# Substitutions in an antibody against the molybdopterin synthase sulfur carrier subunit

Target sequence: MTTVRYFAAAEEAAGVASETRSETTLDALRDALVADHAGLGAILPRCAVLVDGARHDDDLPLTGSETIDILPPFAGG

Starting antibody Fv: VH: EVQLVESGGGLVQPGGSLRLSCATSGYKSDEYAVHWVRQAPGKGLEWVASILSPVDYTNYNQRFKGRFTISLDKSKRTAYLQMNSLRAEDTAVYYCASQDDWVLAYWGQGTLVTVSS VL: DIQMTQSPSSLSASVGDRVTITCRASQSVYHGGYNDLHWYQQKPGKAPKVLISYASGLQSGVPSRFSGSGSGTDFTLTISSLQPEDFATYYCQHLHDFISTFGQGTKVEIK

Here is the predicted structure of the unmutated complex.
């Protein structure tokens, strides 16, 4: 089970701080997150998506042991 | 207002090491990013590295080939740049900067590192 | 990796002149509905300061004589009527997530 963690505006949009997912590719995961969380569709394109600490803009296979971090643009001060 | 203050610059011999500090304040939350950007005398800006809070993920300009390490003490909101195996070409003013949105909106005053025999 | 190429490297102009600086990215900087291309001004002895975000967004407190345009790979910073205080070096910058590249800079000198 892949763990997804949401930060700041992404957490507010998702309504939860984290969840587990079973999608087997990153693109399938992105699509499912938008489908399941109505507020994420507007912000996810501007979020950084990190897989075990590495930035990914493209697709990749998921084994179910990864941590996915959804980091929106930072608010500053 | 977000403020950044660099320190730790100075004169160091080739092959030596130096650690720079970037003390930050004024963030609205514990979610922020700190970047190091350097500028050799008379030259342009060169991005070095970044680190994220709270997740502590790091990113590096590949040009430095692991000689530099960025780190963060979250309790002090202070980022560090550890520079090893220093060369004359690393002589520069080193700035830290921080993001508002995806823009480097906040900059420190810079700290000078001189690598010379 | 995206490389940013500015042109010209330097220029001299008179007060009141229109100045145009270009920036070309080695690949598109259009991500998620935005051009992740920003313009900075740096005066001697000072840290850089953001002028324009997302190709065309004028930052608060920046005079309206500054403007930005472009999309994808080709971008322009324009100063419509150069003032003495605009003597500076200007940088374009790509920042995508937490990774960044700067152009080599354009030095603007006032005649």
């Amino acid at each position: 089970m892949t763990t997804v963690r949401y930060f700041a505006a992404a957490e507010e949009a998702a309504g939860v701080a984290s969840e587990t997912r079973s999608e087997t590719t990153l693109d399938a995961l992105r699509d499912a997150l938008v489908a399941d969380h109505a507020g994420l569709g507007a912000i996810l394109p501007r979020c950084a998506v990190l897989v075990d600490g590495a930035r990914h803009d493209d697709d990749l296979p998921l084994t179910g042991s990864e941590t996915i971090d959804i980091l929106p643009p930072f608010a500053g001060g | 207002e977000v403020q950044l203050v660099e320190s730790g610059g100075g004169l160091v011999q080739p092959g030596g090491s130096l650690r720079l500090s970037c003390a930050t304040s004024g963030y609205k939350s514990d979610e922020y990013a700190v970047h190091w950007v350097r500028q050799a005398p008379g030259k342009g800006l060169e991005w070095v590295a970044s680190i994220l809070s709270p997740v502590d993920y790091t990113n590096y300009n590949q040009r430095f080939k692991g000689r530099f390490t960025i780190s963060l003490d979250k309790s002090k909101r202070t980022a560090y740049l550890q520079m090893n195996s220093l060369r004359a070409e690393d002589t520069a003013v080193y700035y830290c900067a921080s993001q508002d949105d995806w823009v480097l909106a906040y900059w420190g005053q810079g700290t000078l590192v001189t690598v010379s025999s | 990796d995206i490389q940013m190429t500015q042109s010209p490297s330097s220029l001299s102009a008179s007060v009141g002149d229109r100045v145009t600086i270009t920036c070309r990215a080695s690949q598109s900087v259009y991500h998620g509905g935005y051009n992740d291309l920003h313009w900075y001004q740096q005066k001697p002895g000072k840290a850089p300061k953001v002028l324009i975000s997302y190709a065309s967004g004028l930052q608060s407190g920046v005079p309206s004589r500054f403007s930005g345009s472009g999309s994808g790979t080709d971008f322009t910073l324009t100063i419509s009527s150069l003032q003495p205080e605009d003597f500076a070096t200007y940088y374009c910058q790509h920042l995508h997530d937490f990774i960044s590249t700067f152009g080599q800079g354009t030095k603007v000198e006032i005649k």

Antibody residues carry a VH or VL label and are numbered sequentially along each chain; unlabelled residues belong to the target. The site spans a largely hydrophobic strand surface (F7, A48, L50, L71), loop residues including R46, R55 and D57, and the tail from P72 to G77.

All structures and binding effects here are computed, not measured, and may be mistaken. Each variant is compared with the baseline, the best design up to that point.

## VL I99V

VL I99, in CDR-L3, only grazes R55. With valine, predicted affinity rises, and this variant becomes the baseline. The shorter side chain packs against R55, perhaps because losing a methylene lets the loop sit closer.

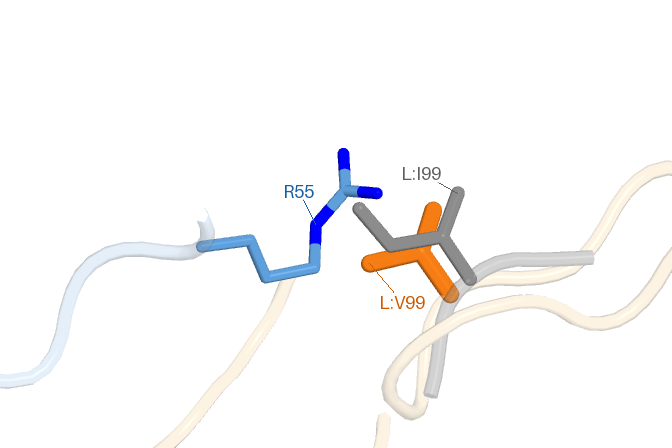
VL I99V beside R55, with the old side chain gray, the new one orange and target residues blue. In every panel, a dashed line is a polar contact in that particular model; the discussion ignores those that don't recur across predictions.

## VL F98W

VL F98, also in CDR-L3, rests on A48, L71 and F74. Tryptophan lowers predicted affinity. It keeps A48 and L71 but loses F74, and VH Y57 loses its hydrogen bond to D69. The larger ring probably disturbs the surrounding fit.

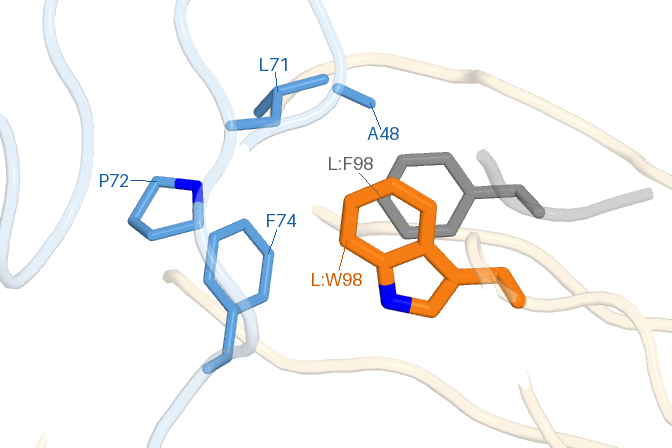
VL F98W with A48, L71, P72 and F74.

## VH L52W

VH L52, in CDR-H2, lies at the margin of L50 and L71. Predicted affinity falls sharply. Tryptophan reaches F7 and L71, but VH A33 leaves F74 and VH Y57 leaves G53, suggesting too little room for this much bulk.

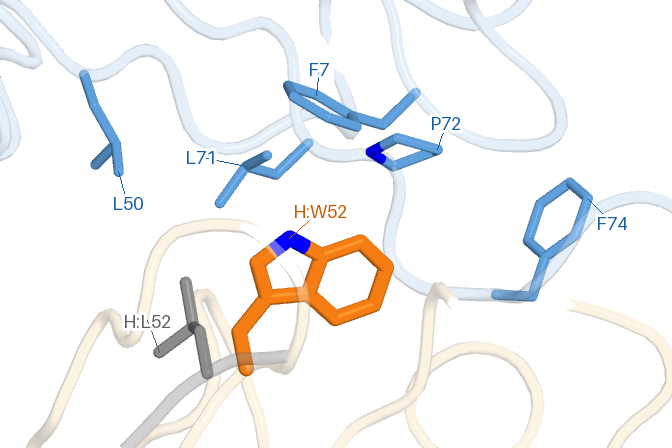
VH L52W among F7, L50, L71, P72 and F74.

## VH E31N

VH E31, in CDR-H1, contacts F7, A8 and F74 and hydrogen-bonds to the A8 backbone. Asparagine raises predicted affinity and joins the baseline. It retains only the packing on A8 and F74, so the gain may come from removing a negative charge near nonpolar groups and the acidic E11.

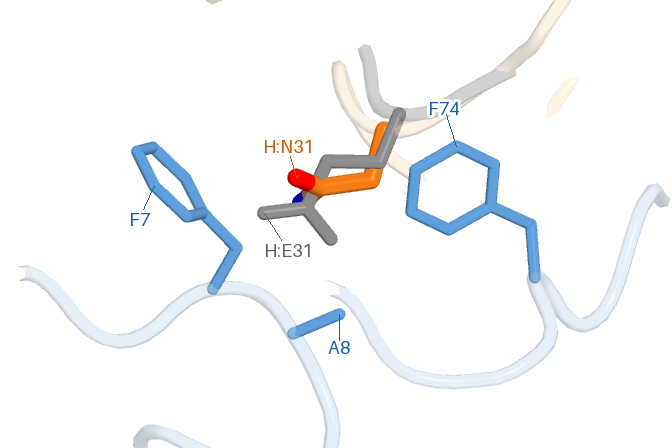
VH E31N with F7, A8 and F74.

## VH W102M + VL D97L

VH W102, in CDR-H3, touches A48 and P73 and hydrogen-bonds to the R46 backbone. VL D97, in CDR-L3, contacts A48 and R55 but lies near the like-charged D57.

Predicted affinity rises, and both substitutions are carried forward. Methionine packs on R46 and P73, and leucine on C47, A48 and R55. Relief of charge repulsion is a plausible cause, though this variant cannot divide the credit.

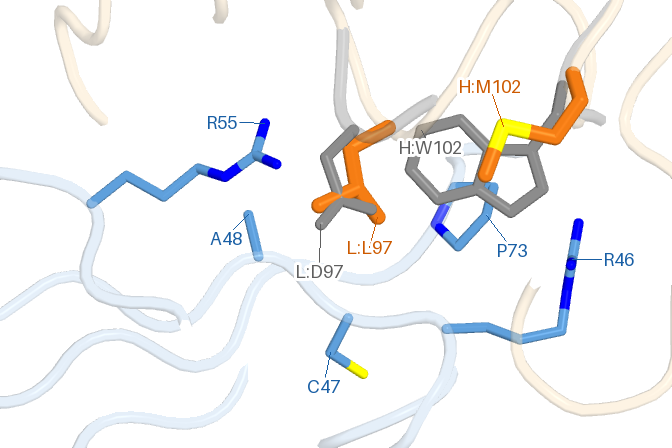
VH W102M + VL D97L with R46, C47, A48, R55 and P73, the old binder overlaid on the new pose.

## VL H31D

VL H31, in CDR-L1, makes a backbone hydrogen bond with R46. Predicted affinity holds steady, so histidine stays. Aspartate keeps that bond and adds a salt bridge to R46, but VH M102 loses contact with the arginine, possibly cancelling the benefit.

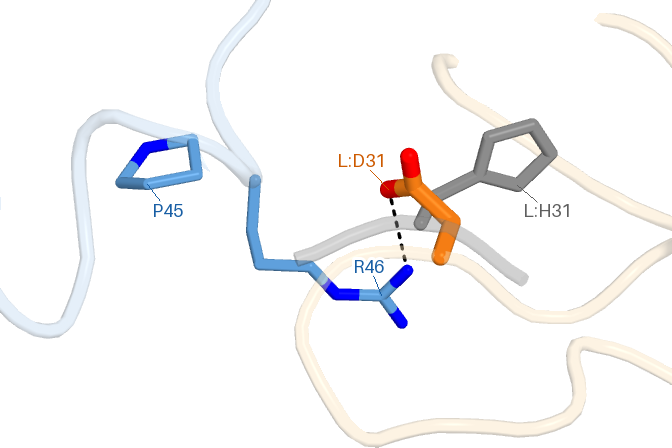
VL H31D near P45 and R46.

## VH D100R + VL L97I

VH D100, in CDR-H3, sits against G76 and hydrogen-bonds to its backbone, while VL L97 covers C47, A48 and R55. The pair brings a large fall in predicted affinity.

Arginine touches A75 instead of G76; isoleucine keeps leucine's contacts and adds R46. The charge reversal and lost hydrogen bond are the likelier cause, but neither substitution is tested alone.

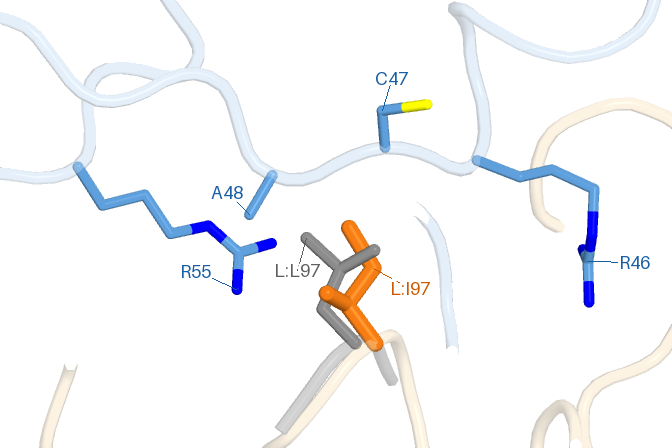
VL L97I with R46, C47, A48 and R55.

## VL Y34L + VL F98M

VL Y34, in CDR-L1, leans on R46, and VL F98 on A48 and L71. Predicted affinity falls steeply. The complex can no longer be modelled reliably, so the new contacts are unknown. Removing both aromatic rings may strip away too much support, with the share of each unresolved.

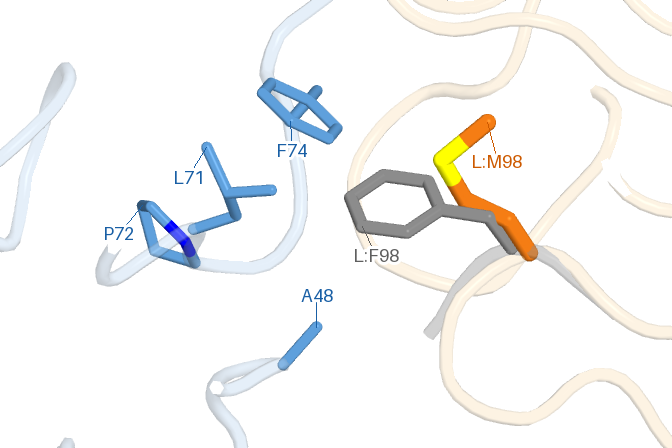
VL F98M with A48, L71, P72 and F74.

## VH Y106S

VH Y106, in CDR-H3, just brushes G77. Serine leaves predicted affinity about the same and is not kept. It makes no consistent contact, suggesting that the ring contributes little at this edge.

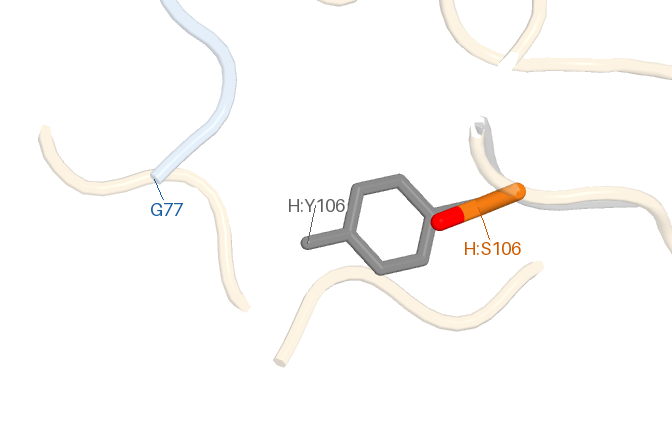
VH Y106S near G77.

## VH N31I

VH N31 packs against A8 and F74. With isoleucine, predicted affinity falls. The new residue has no stable contact, VH Y32 engages A8 and P72, and VH D100 loses its hydrogen bond to G76. A branched, nonpolar side chain seems to shift the pose.

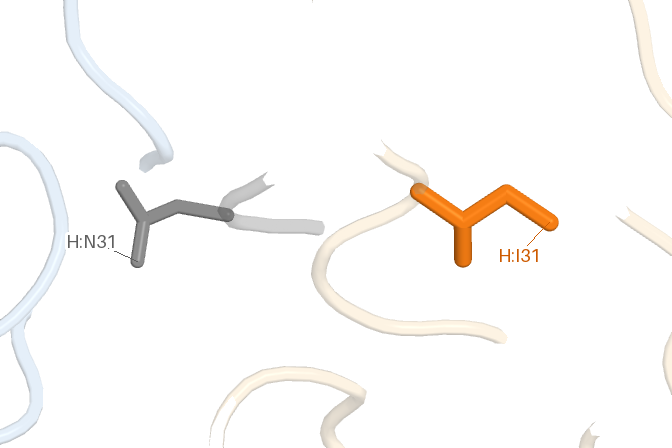
VH N31I, with the old binder overlaid on the new pose and no target residue close enough to draw.

## VH Y27L

VH Y27, in CDR-H1, has no persistent contact with the target. Predicted affinity is essentially unchanged, and tyrosine remains. Leucine makes no lasting contact either, as expected for a position outside the interface.

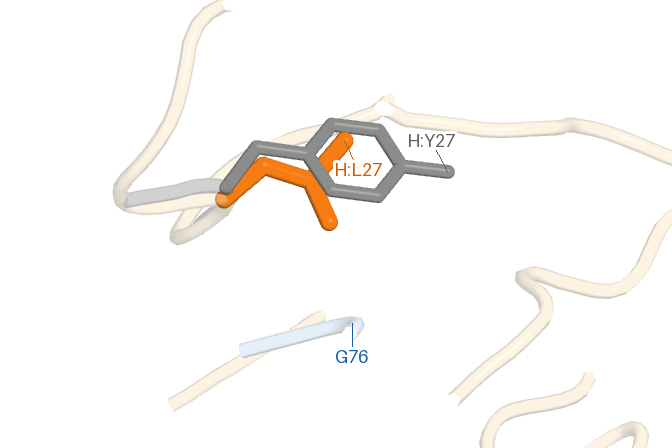
VH Y27L with G76.

## VH D101F

VH D101, in CDR-H3, forms a backbone-to-backbone hydrogen bond with F74. The variant matches the baseline in predicted affinity and is set aside. Phenylalanine preserves the bond and adds packing on P73 and A75, so the main chain probably matters more here than the side chain.

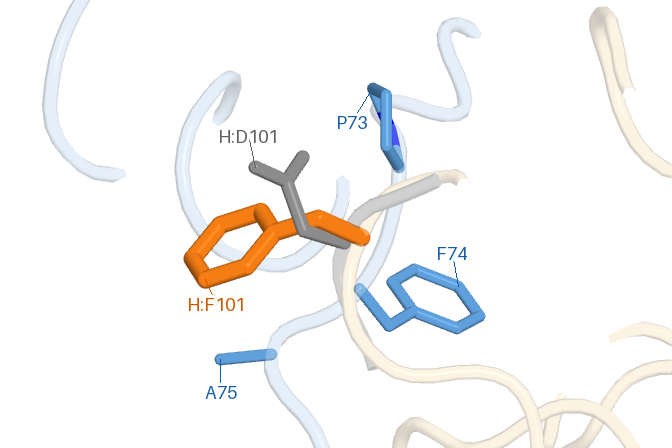
VH D101F with P73, F74 and A75.

## VH N31H

The baseline's VH N31 contacts A8 and F74. Histidine makes little difference to predicted affinity, and asparagine stays. The ring keeps both contacts and reaches F7, suggesting that another polar, largely uncharged residue serves equally well.

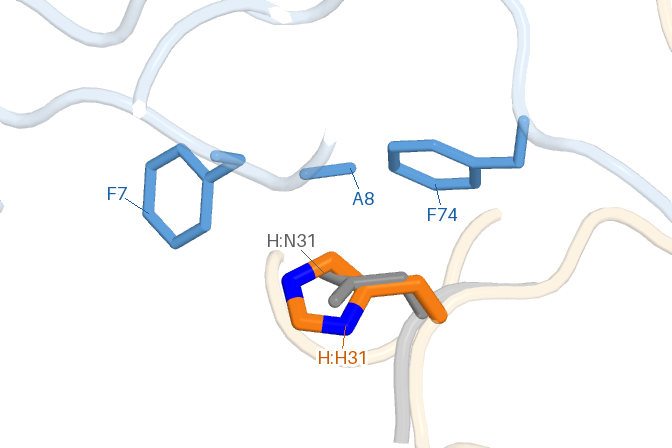
VH N31H with F7, A8 and F74.

## VH N31L

Here leucine replaces VH N31 beside A8 and F74. Predicted affinity falls. As with isoleucine, the position disengages, VH Y32 meets A8 and P72, and the hydrogen bond from VH D100 to G76 disappears. The shared pattern points to aliphatic character more than a particular branch point.

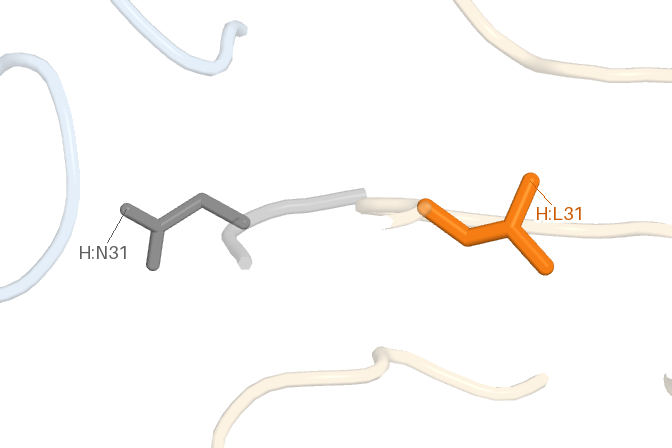
VH N31L, with the old binder overlaid on the new pose and no target residue within drawing range.

## VH M102Y + VL G32Y

VH M102 lies on R46 and P73, while VL G32, in CDR-L1, scarcely reaches P45 and R46. Predicted affinity stays level, and neither substitution is adopted.

VH Y102 keeps methionine's contacts and hydrogen-bonds to the R46 backbone, and VL Y32 packs on P45 and R46. The contacts do not explain why this brings no gain.

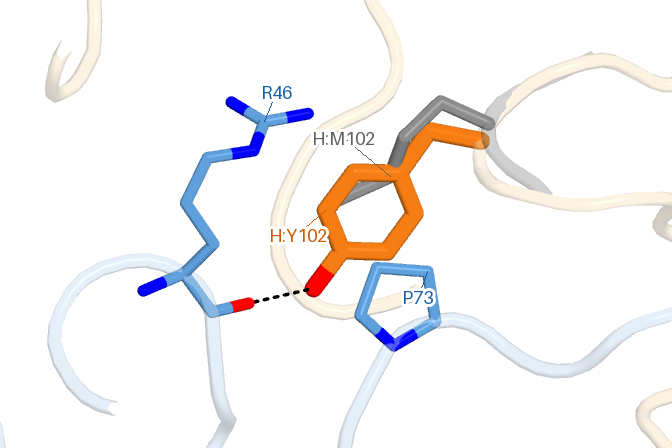
VH M102Y with R46 and P73.

## VL Y34E

VL Y34 rests against R46. With glutamate, predicted affinity barely moves, so tyrosine is retained. Glutamate also packs on R46, without forming a salt bridge. The ring therefore appears dispensable if that contact survives.

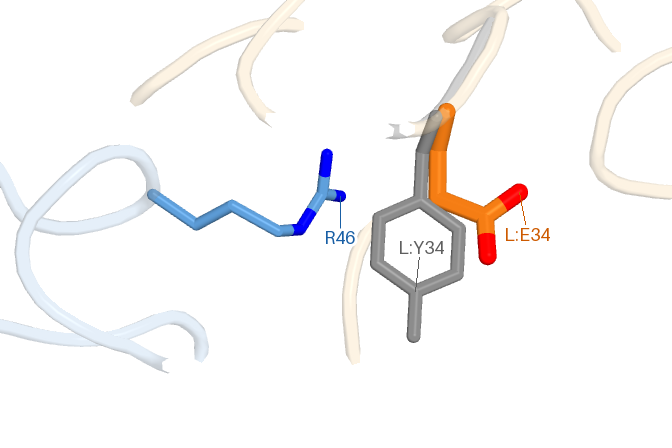
VL Y34E beside R46.

## VH L52V

VH L52 now contacts L71 and F74. Predicted affinity rises with valine, which enters the baseline. Valine keeps F74, while VH V55 and VH Y57 gain contact with L71. A smaller residue probably lets CDR-H2 settle onto the strand, consistent with the cost of tryptophan here.

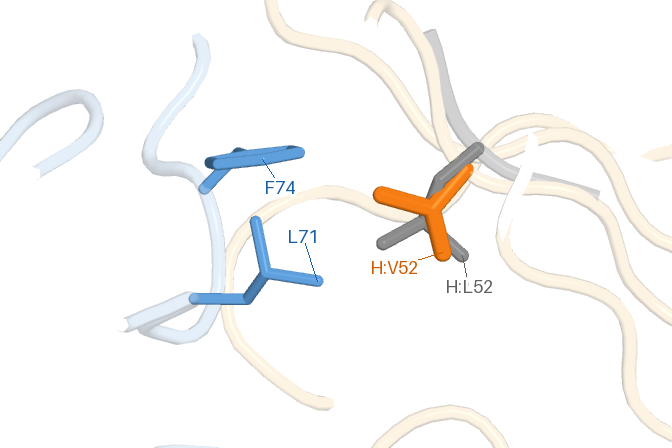
VH L52V with L71 and F74.

## VL L97D

VL L97 packs on C47, A48 and R55. Restoring aspartate makes predicted affinity fall. It forms a salt bridge with R55, but loses C47 and again places a negative charge near D57. This isolates a benefit of leucine, likely from nonpolar packing without repulsion.

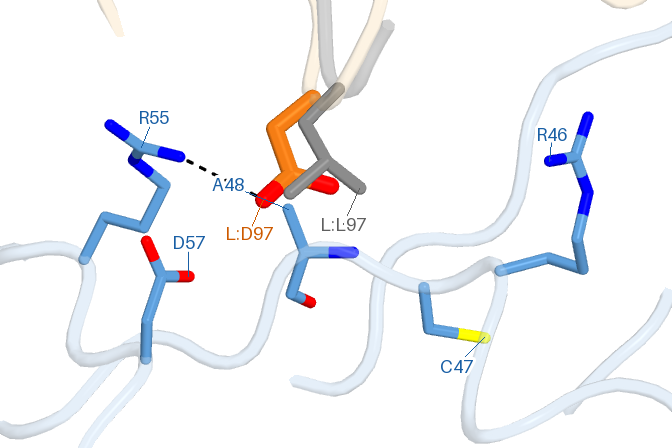
VL L97D with R46, C47, A48, R55 and D57.

## The resulting design

The best design carries VH E31N + L52V + W102M and VL D97L + I99V. Its predicted affinity is far above the start's, and its interface is modelled with confidence.

Final sequence: VH: EVQLVESGGGLVQPGGSLRLSCATSGYKSDNYAVHWVRQAPGKGLEWVASIVSPVDYTNYNQRFKGRFTISLDKSKRTAYLQMNSLRAEDTAVYYCASQDDMVLAYWGQGTLVTVSS VL: DIQMTQSPSSLSASVGDRVTITCRASQSVYHGGYNDLHWYQQKPGKAPKVLISYASGLQSGVPSRFSGSGSGTDFTLTISSLQPEDFATYYCQHLHLFVSTFGQGTKVEIK

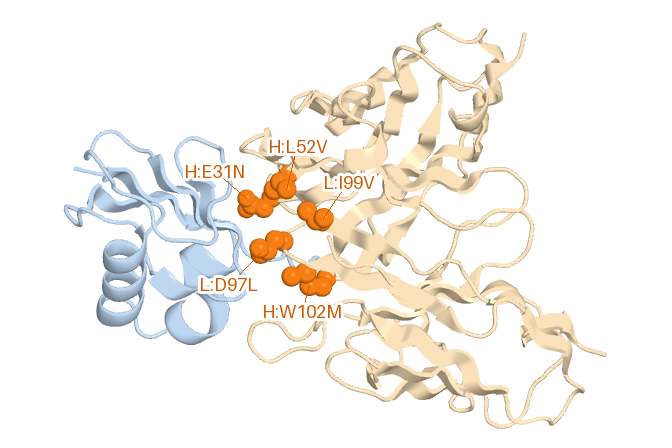
The whole final complex, with the target pale blue, the binder pale orange and side chains that differ from the start as orange spheres.

## What this target asks of a binder

The predictions favor closely sized hydrophobic residues over the strands and F74. Valine suits VH 52, where it touches F74 as VH P54, VH V55 and VH Y57 cover F7, L50 and L71. Phenylalanine suits VL 98, against A48 and L71. Avoid tryptophan at both positions.

Near R55, they favor leucine over aspartate at VL 97 and valine over isoleucine at VL 99. Beside A8 and F74, VH 31 does best with polar asparagine or histidine, and less well with glutamate, leucine or isoleucine.

The modelled tail is held through its backbone, at G76 by VH D100 and at F74 by the main chain of VH 101. Keeping VH D100 is prudent, although its replacement is tested only in a pair.

R46 is surrounded by VH M102, VL H31, VL Y34 and a salt bridge from VL D36. Further acidic or aromatic residues there bring no predicted gain. Across this site, the predictions favor fit and compatible charge over simply adding contacts.